The target is a DUF427 domain-containing protein from Methylobacteriaceae.

Target sequence: MAADGRTLKVVHRASGTVLAEGPTGWGMTRFDGGIYIRRRHLVGGTFSVGIVPGLCVYKGFYLSLDYTPPDGPVERALGWIYVVPNPLLPFIWYRVAVPKDHPALDCIA

Starting antibody Fv, numbered sequentially along each chain: VH: EVQLQQSGPELVKPGASVKMSCKASGYDFTILTMHWVKQKPGQGLEWIGYILPRSGDTKYNEKFKGKATLTSDKSSSTAYMELSSLTSEDSAVYYCARGRPFGYWGQGTLVTVSA VL: DIVMTQSPATLSVTPGDRVSLSCRASQSVGSYFHWYRQKSHESPRLLIKYANTLESGIPSRFSGSGSGSDFTLSINSVEPEDVGVYYCQNGLSTPITFGSGTKLEIK

Every structure and binding effect described here is a computed prediction, and none has been measured.

## Heavy-chain Asp57

Is heavy-chain D57S likely to make the binder stickier toward the target? Asp57 lies in CDR-H2, and its contacts are unknown because the starting design, our first baseline, cannot be placed reliably on the target.

No, likely less sticky. Serine removes a negative charge, but this candidate has no dependable pose either, so contacts cannot explain the decline.

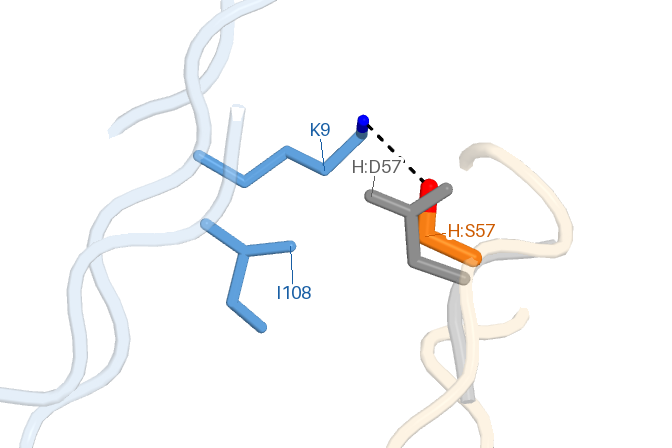
Heavy-chain D57S near target Lys9 and Ile108, with the old side chain gray, the new one orange and target residues blue. These views use one predicted model apiece and draw its polar contacts as dashes; the text counts only contacts that most of the models share.

## Heavy-chain Leu32 and Ser55

What happens to binding when the binder carries heavy-chain L32S/S55W? Leu32 is in CDR-H1 and Ser55 in CDR-H2, neither with known target partners.

Binding probably deteriorates. One substitution trades a hydrophobic side chain for a small polar one, and the other adds a bulky ring. The pose stays uncertain, and their effects cannot be separated.

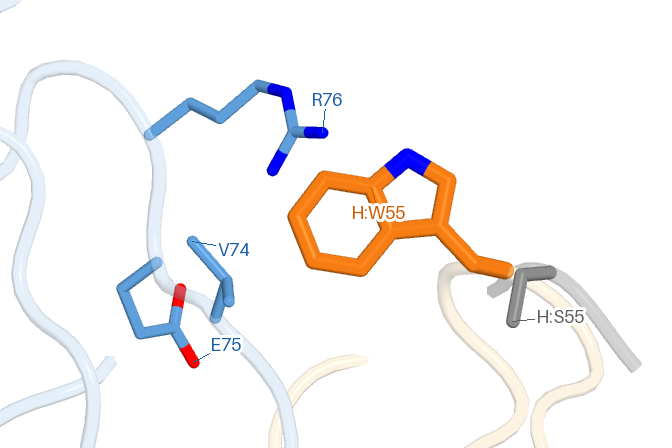
Heavy-chain S55W in an overlay with target Val74, Glu75 and Arg76.

## Heavy-chain Asp57 and light-chain Lys49

Would heavy-chain D57W with light-chain K49S be worth keeping for binding? These substitutions remove charges from CDR-H2 and the light-chain framework, at positions with no established contacts.

No, predicted binding declines, and no reliable pose emerges. Both candidates lacking Asp57 have fared worse, which hints that its acid is useful, although K49S could be responsible here.

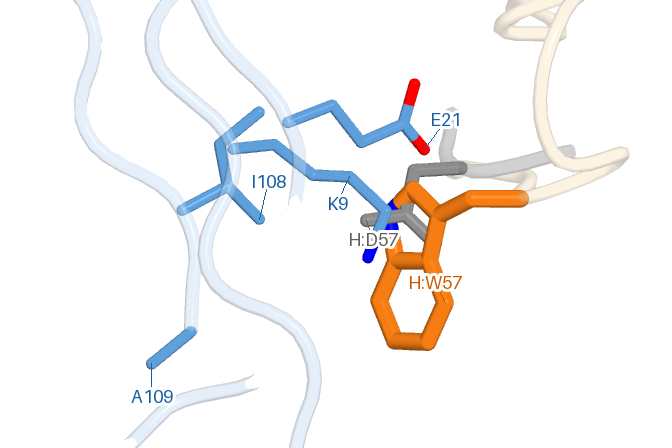
Heavy-chain D57W with target Lys9, Glu21, Ile108 and Ala109.

## Heavy-chain Ser55

Should heavy-chain S55I make the binder stickier? It replaces a small CDR-H2 hydroxyl, whose partners are unknown, with a branched hydrocarbon.

No, likely less sticky, and the placement remains unresolved. Together with the earlier tryptophan, this tentatively suggests that hydrophobic bulk is unhelpful at position 55.

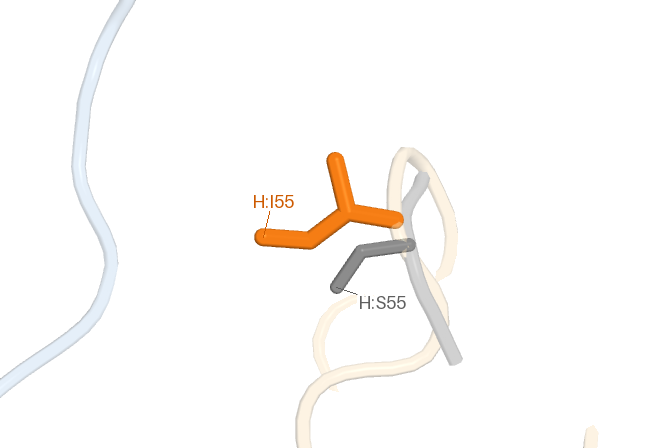
Heavy-chain S55I in an overlay, with no target residue near enough to draw.

## Tyrosine at heavy-chain 33

How does binding respond to heavy-chain T33Y? Thr33 sits in CDR-H1, with no contacts that can be assigned in the baseline.

Binding probably weakens. Tyrosine offers a broad ring for packing, but the model still finds no convincing way to dock, leaving the cause open.

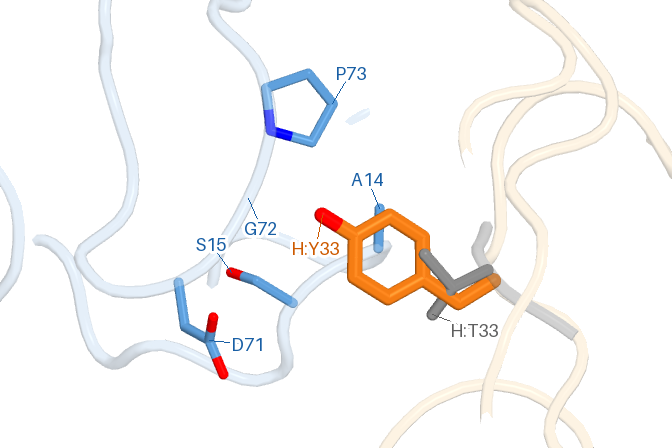
Heavy-chain T33Y in an overlay with target Ala14, Ser15, Asp71, Gly72 and Pro73.

## Glutamate at heavy-chain 33

If heavy-chain T33E were adopted, would it be worth keeping? The same threonine, still without known partners, now becomes a flexible acidic residue.

Yes, predicted binding improves, and T33E enters the baseline. A credible pose appears, in which Glu33 rests against target Gly16 and forms a backbone-to-backbone hydrogen bond with it. That bond does not use the carboxylate, so glutamate may help indirectly, by letting the main chains approach in a way that threonine and tyrosine do not.

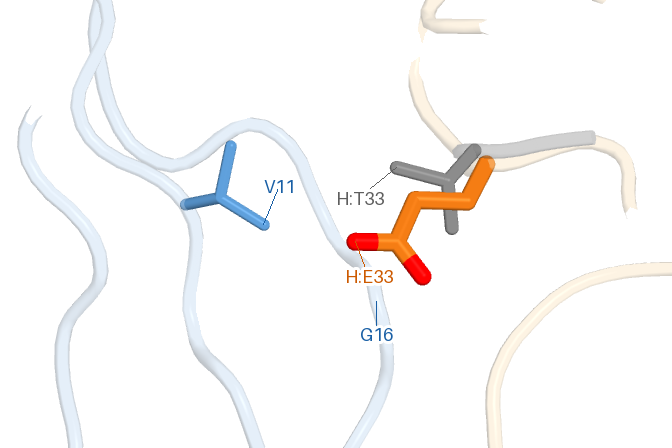
Heavy-chain T33E with target Val11 and Gly16.

## Heavy-chain Arg98

Is heavy-chain R98K likely to give a stickier binder? Arg98, at the base of CDR-H3, forms a salt bridge with target Asp71.

Yes, likely stickier, so R98K joins T33E in the baseline. Lysine keeps the positive charge but makes no consistent target contact in this model. The contacts do not explain the gain, though the slimmer side chain might let the loop settle more comfortably.

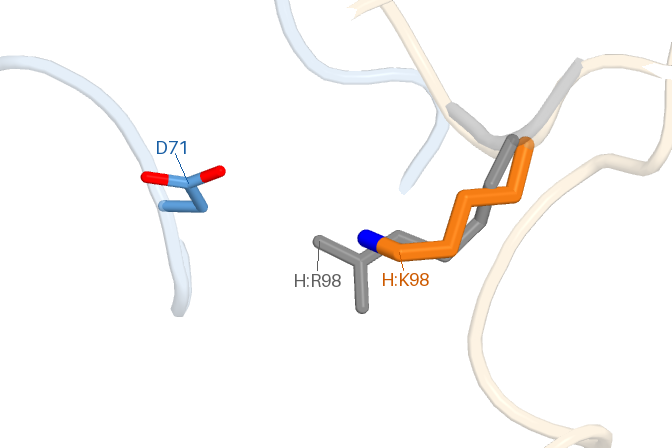
Heavy-chain R98K with target Asp71.

## Heavy-chain Leu52 and Gly99

What becomes of binding with heavy-chain L52V/G99I? Leu52 in CDR-H2 lies against target Val11, while Gly99 in CDR-H3 only grazes target Ser15.

Binding probably deteriorates sharply, and the pose becomes unreliable. Valine may be too short to reach the hydrophobic partner, while isoleucine adds bulk and restricts the backbone where glycine left it free. Either could be responsible.

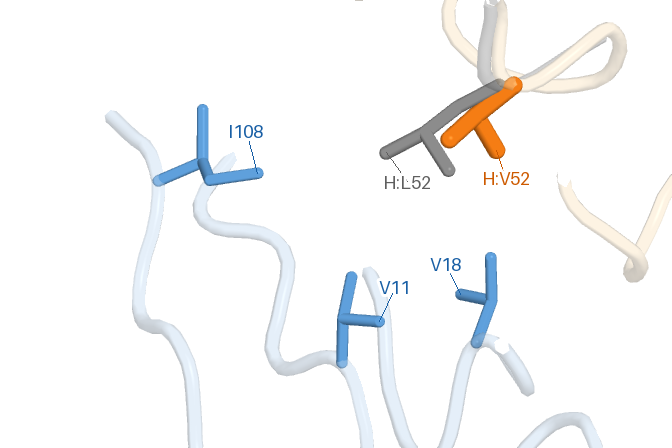
Heavy-chain L52V in an overlay with target Val11, Val18 and Ile108.

## Heavy-chain Tyr50 and light-chain Tyr32

Is heavy-chain Y50K with light-chain Y32I worth adopting? Heavy-chain Tyr50 in CDR-H2 brushes target Asp106 and Ile108. Light-chain Tyr32 in CDR-L1 packs against target Ala14 and hydrogen-bonds to Glu75.

No, predicted binding falls steeply, and the model loses its clear placement. A lysine near target Asp106 looks attractive on charge alone, but the pair removes both aromatic rings and the hydroxyl that could bond to Glu75. Neither substitution can be singled out.

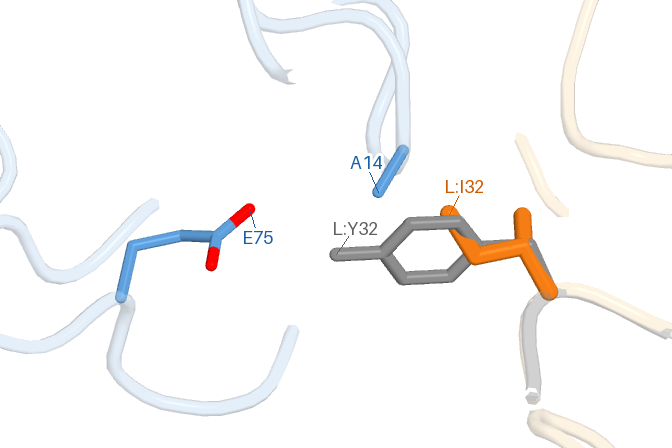
Light-chain Y32I in an overlay with target Ala14 and Glu75.

## Light-chain Tyr32

Would light-chain Y32M alone make the binder stickier? It replaces the tyrosine that meets target Ala14 and Glu75 with a flexible, largely nonpolar side chain.

No, likely far less sticky, with no trustworthy pose remaining. This candidate isolates the position and suggests that hydrophobicity is not enough there. The flat ring, the hydroxyl or both appear to matter.

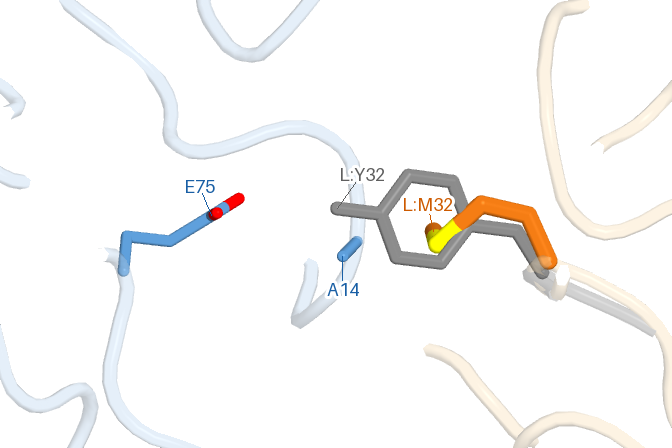
Light-chain Y32M in an overlay with target Ala14 and Glu75.

## Heavy-chain Gly99 and light-chain Tyr32

What happens to binding with heavy-chain G99P and light-chain Y32V? The glycine lightly touches target Ser15, and the tyrosine contacts target Ala14 and Glu75.

Binding probably becomes much weaker, and the docking is again uncertain. Proline constrains CDR-H3 and removes a backbone hydrogen-bond donor, while valine supplies neither ring nor hydroxyl. Given the methionine result, losing tyrosine could be enough, so the cost of proline is unknown.

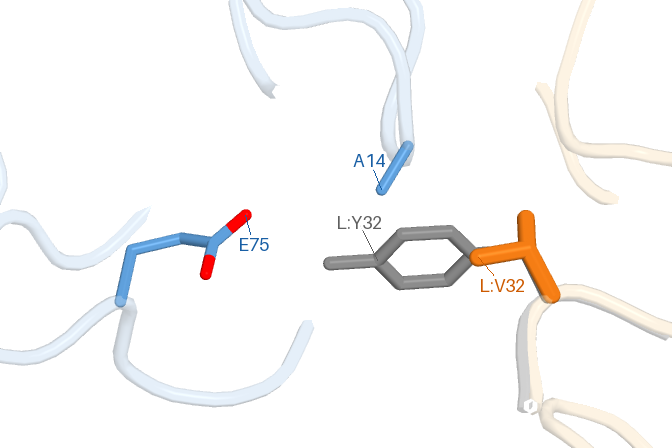
Light-chain Y32V in an overlay with target Ala14 and Glu75.

## Heavy-chain Thr30

Would heavy-chain T30Y earn its place in the binder? Thr30 in CDR-H1 makes only glancing contact with target Val18.

No, predicted binding declines. Tyr30 finds no lasting partner on the target, although light-chain Tyr50 gains packing against target Ala14. Position 30 seems to sit at the rim of the interface, where a larger ring has little to bury itself against.

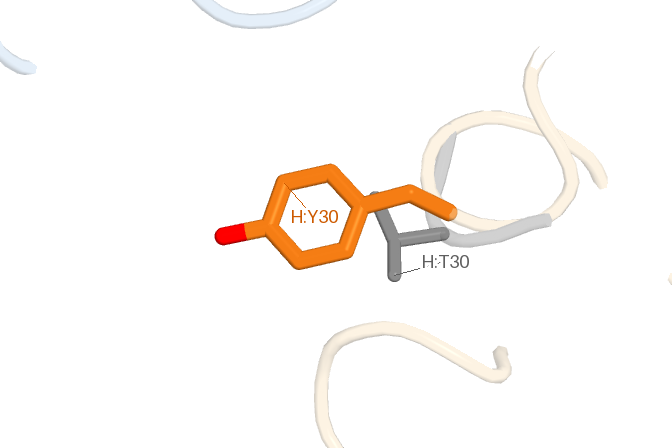
Heavy-chain T30Y, with no target residue near enough to draw.

## Heavy-chain Leu32 and light-chain Tyr32

Is heavy-chain L32F with light-chain Y32I likely to increase stickiness? The leucine packs against target Thr17, and the tyrosine against Ala14 while also bonding to Glu75.

No, the binder is likely much less sticky, and its pose is no longer dependable. Phenylalanine might crowd the target strand at Thr17. However, every candidate lacking light-chain Tyr32 has fared this badly, so the result says little about L32F itself.

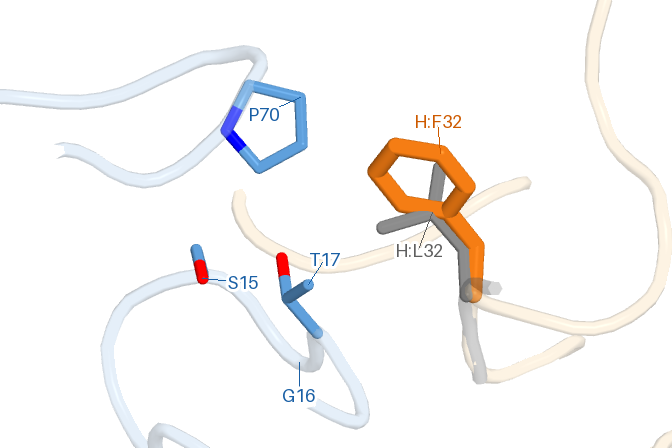
Heavy-chain L32F with target Ser15, Gly16, Thr17 and Pro70.

## Heavy-chain Ile31

How does binding change with heavy-chain I31Y? Ile31 in CDR-H1 shares a backbone-to-backbone hydrogen bond with target Val18 and nestles against Val43.

Binding probably suffers heavily, and no well-defined pose survives. Tyrosine could in principle make the same backbone bond, so the side chain is the likelier problem. Its long ring may not fit beside target Val43, pushing the main chains apart.

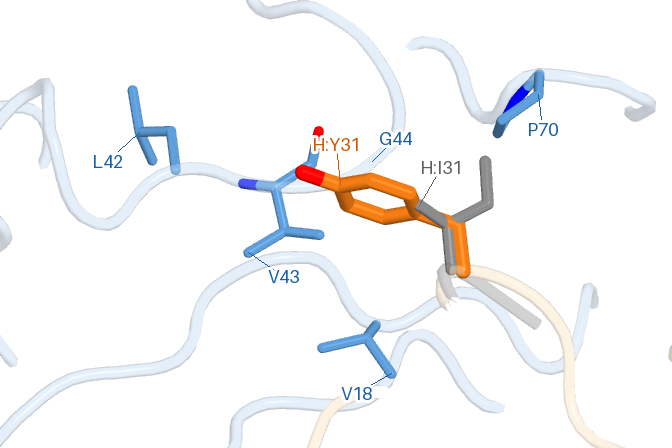
Heavy-chain I31Y in an overlay with target Val18, Leu42, Val43, Gly44 and Pro70.

## Heavy-chain Leu52

Is heavy-chain L52F worth keeping for binding? It puts an aromatic ring in place of the leucine that rests on target Val11.

No, predicted binding drops greatly, and the placement becomes doubtful. Phenylalanine is still hydrophobic, so size or shape is the probable difficulty. The earlier valine result also fits a site suited to leucine, although it came with a second substitution.

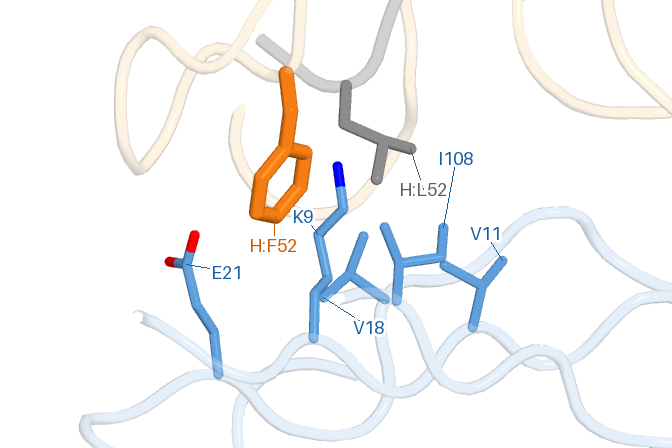
Heavy-chain L52F with target Lys9, Val11, Val18, Glu21 and Ile108.

## Heavy-chain Leu32 and light-chain Leu92

Should heavy-chain L32V with light-chain L92F make the binder stickier? Leu32 packs against target Thr17, while Leu92 in CDR-L3 scarcely reaches target Arg13.

Yes, likely far stickier, and both substitutions enter the baseline. Phe92 packs against target Arg13 and hydrogen-bonds to it through its own backbone, while Val32 just skims target Ser15, Gly16 and Thr17. Elsewhere, heavy-chain Lys98 gains a salt bridge with target Asp71, light-chain Tyr50 packs against Ala14, and heavy-chain Leu52 loses its packing on Val11.

Aromatic rings pair well with arginine, and the smaller valine may allow the binder to reseat itself. Neither substitution is tested alone, so the credit belongs to the pair.

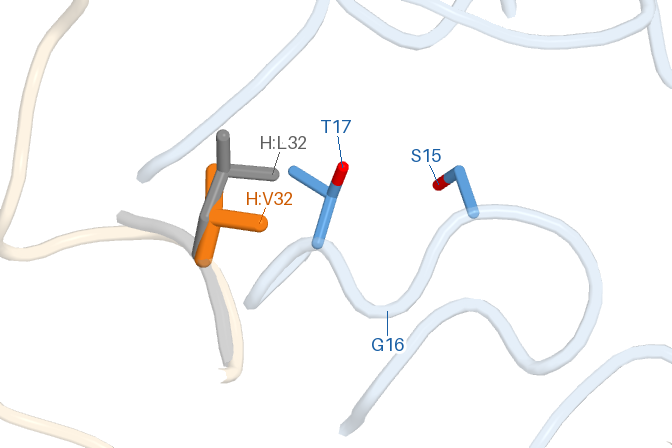
Heavy-chain L32V with target Ser15, Gly16 and Thr17.

## Heavy-chain Gly99

What happens to binding when the binder carries heavy-chain G99R? Gly99 has only marginal contact with target Ser15.

Binding probably deteriorates sharply. Yet Arg99 packs against target Ser15, forms a salt bridge with Asp71 and hydrogen-bonds to that residue's backbone. Heavy-chain Leu52 regains target Val11, and heavy-chain Arg100 packs against target Arg13, while light-chain Phe92 loses its packing there.

The added contacts do not account for the decline. A side chain at position 99 may reshape CDR-H3 at the expense of Phe92, and this one creates a run of positive charges near target Arg13. The isoleucine and proline candidates are also consistent with a preference for glycine.

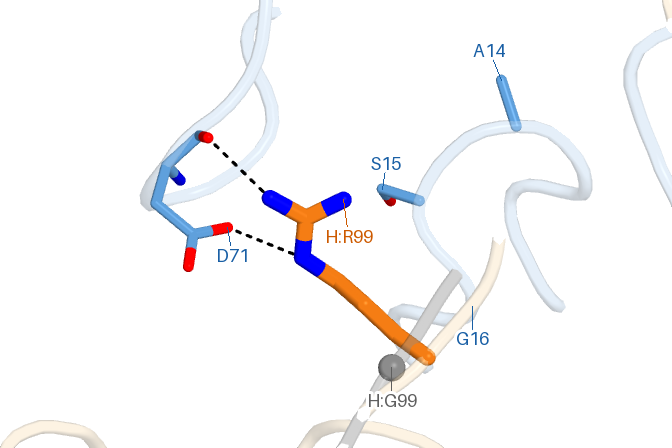
Heavy-chain G99R with target Ala14, Ser15, Gly16 and Asp71.

## What the predictions favor

The best design carries heavy-chain L32V/T33E/R98K and light-chain L92F. It has a confidently modelled interface and is predicted to bind far better than the start.

Final sequence: VH: EVQLQQSGPELVKPGASVKMSCKASGYDFTIVEMHWVKQKPGQGLEWIGYILPRSGDTKYNEKFKGKATLTSDKSSSTAYMELSSLTSEDSAVYYCAKGRPFGYWGQGTLVTVSA VL: DIVMTQSPATLSVTPGDRVSLSCRASQSVGSYFHWYRQKSHESPRLLIKYANTLESGIPSRFSGSGSGSDFTLSINSVEPEDVGVYYCQNGFSTPITFGSGTKLEIK

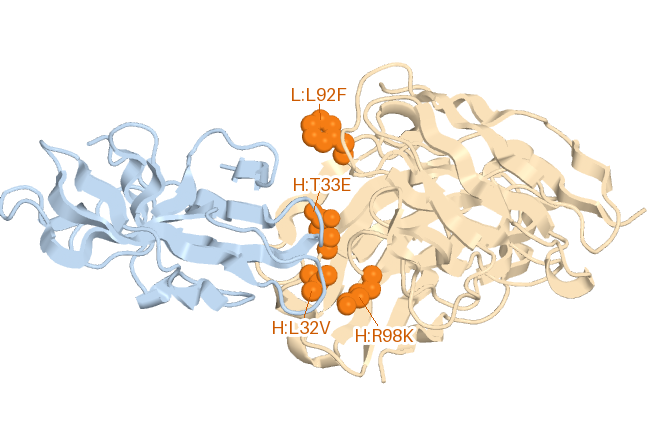
The whole final complex, with the target pale blue, the binder pale orange and side chains that differ from the start as orange spheres.

The predictions favor a close fit along target Arg13 to Val18, secured by backbone hydrogen bonds from heavy-chain Ile31 to Val18, Glu33 to Gly16 and Arg100 to Ser15. Branched aliphatic side chains suit the nearby valines, with heavy-chain Ile31 against target Val43 and Leu52 now against Val18.

Aromatic side chains are favored on the light chain, where Phe92 meets target Arg13, Tyr32 covers Arg13 and Ala14, and Tyr50 packs against Ala14 and Pro73 while bonding to the Ala14 backbone. Complementary charges complete the interface: heavy-chain Arg54 pairs with target Glu21, Asp57 with Lys9, and Lys98 with Asp71. Small heavy-chain Ser55 also rests against target Lys9.

The predictions argue against aromatic bulk at heavy-chain positions 30, 31, 33 and 52, hydrophobic bulk at 55, and replacing heavy-chain Asp57, heavy-chain Gly99 or light-chain Tyr32. They favor preserving the overall fit, which an extra salt bridge does not necessarily improve.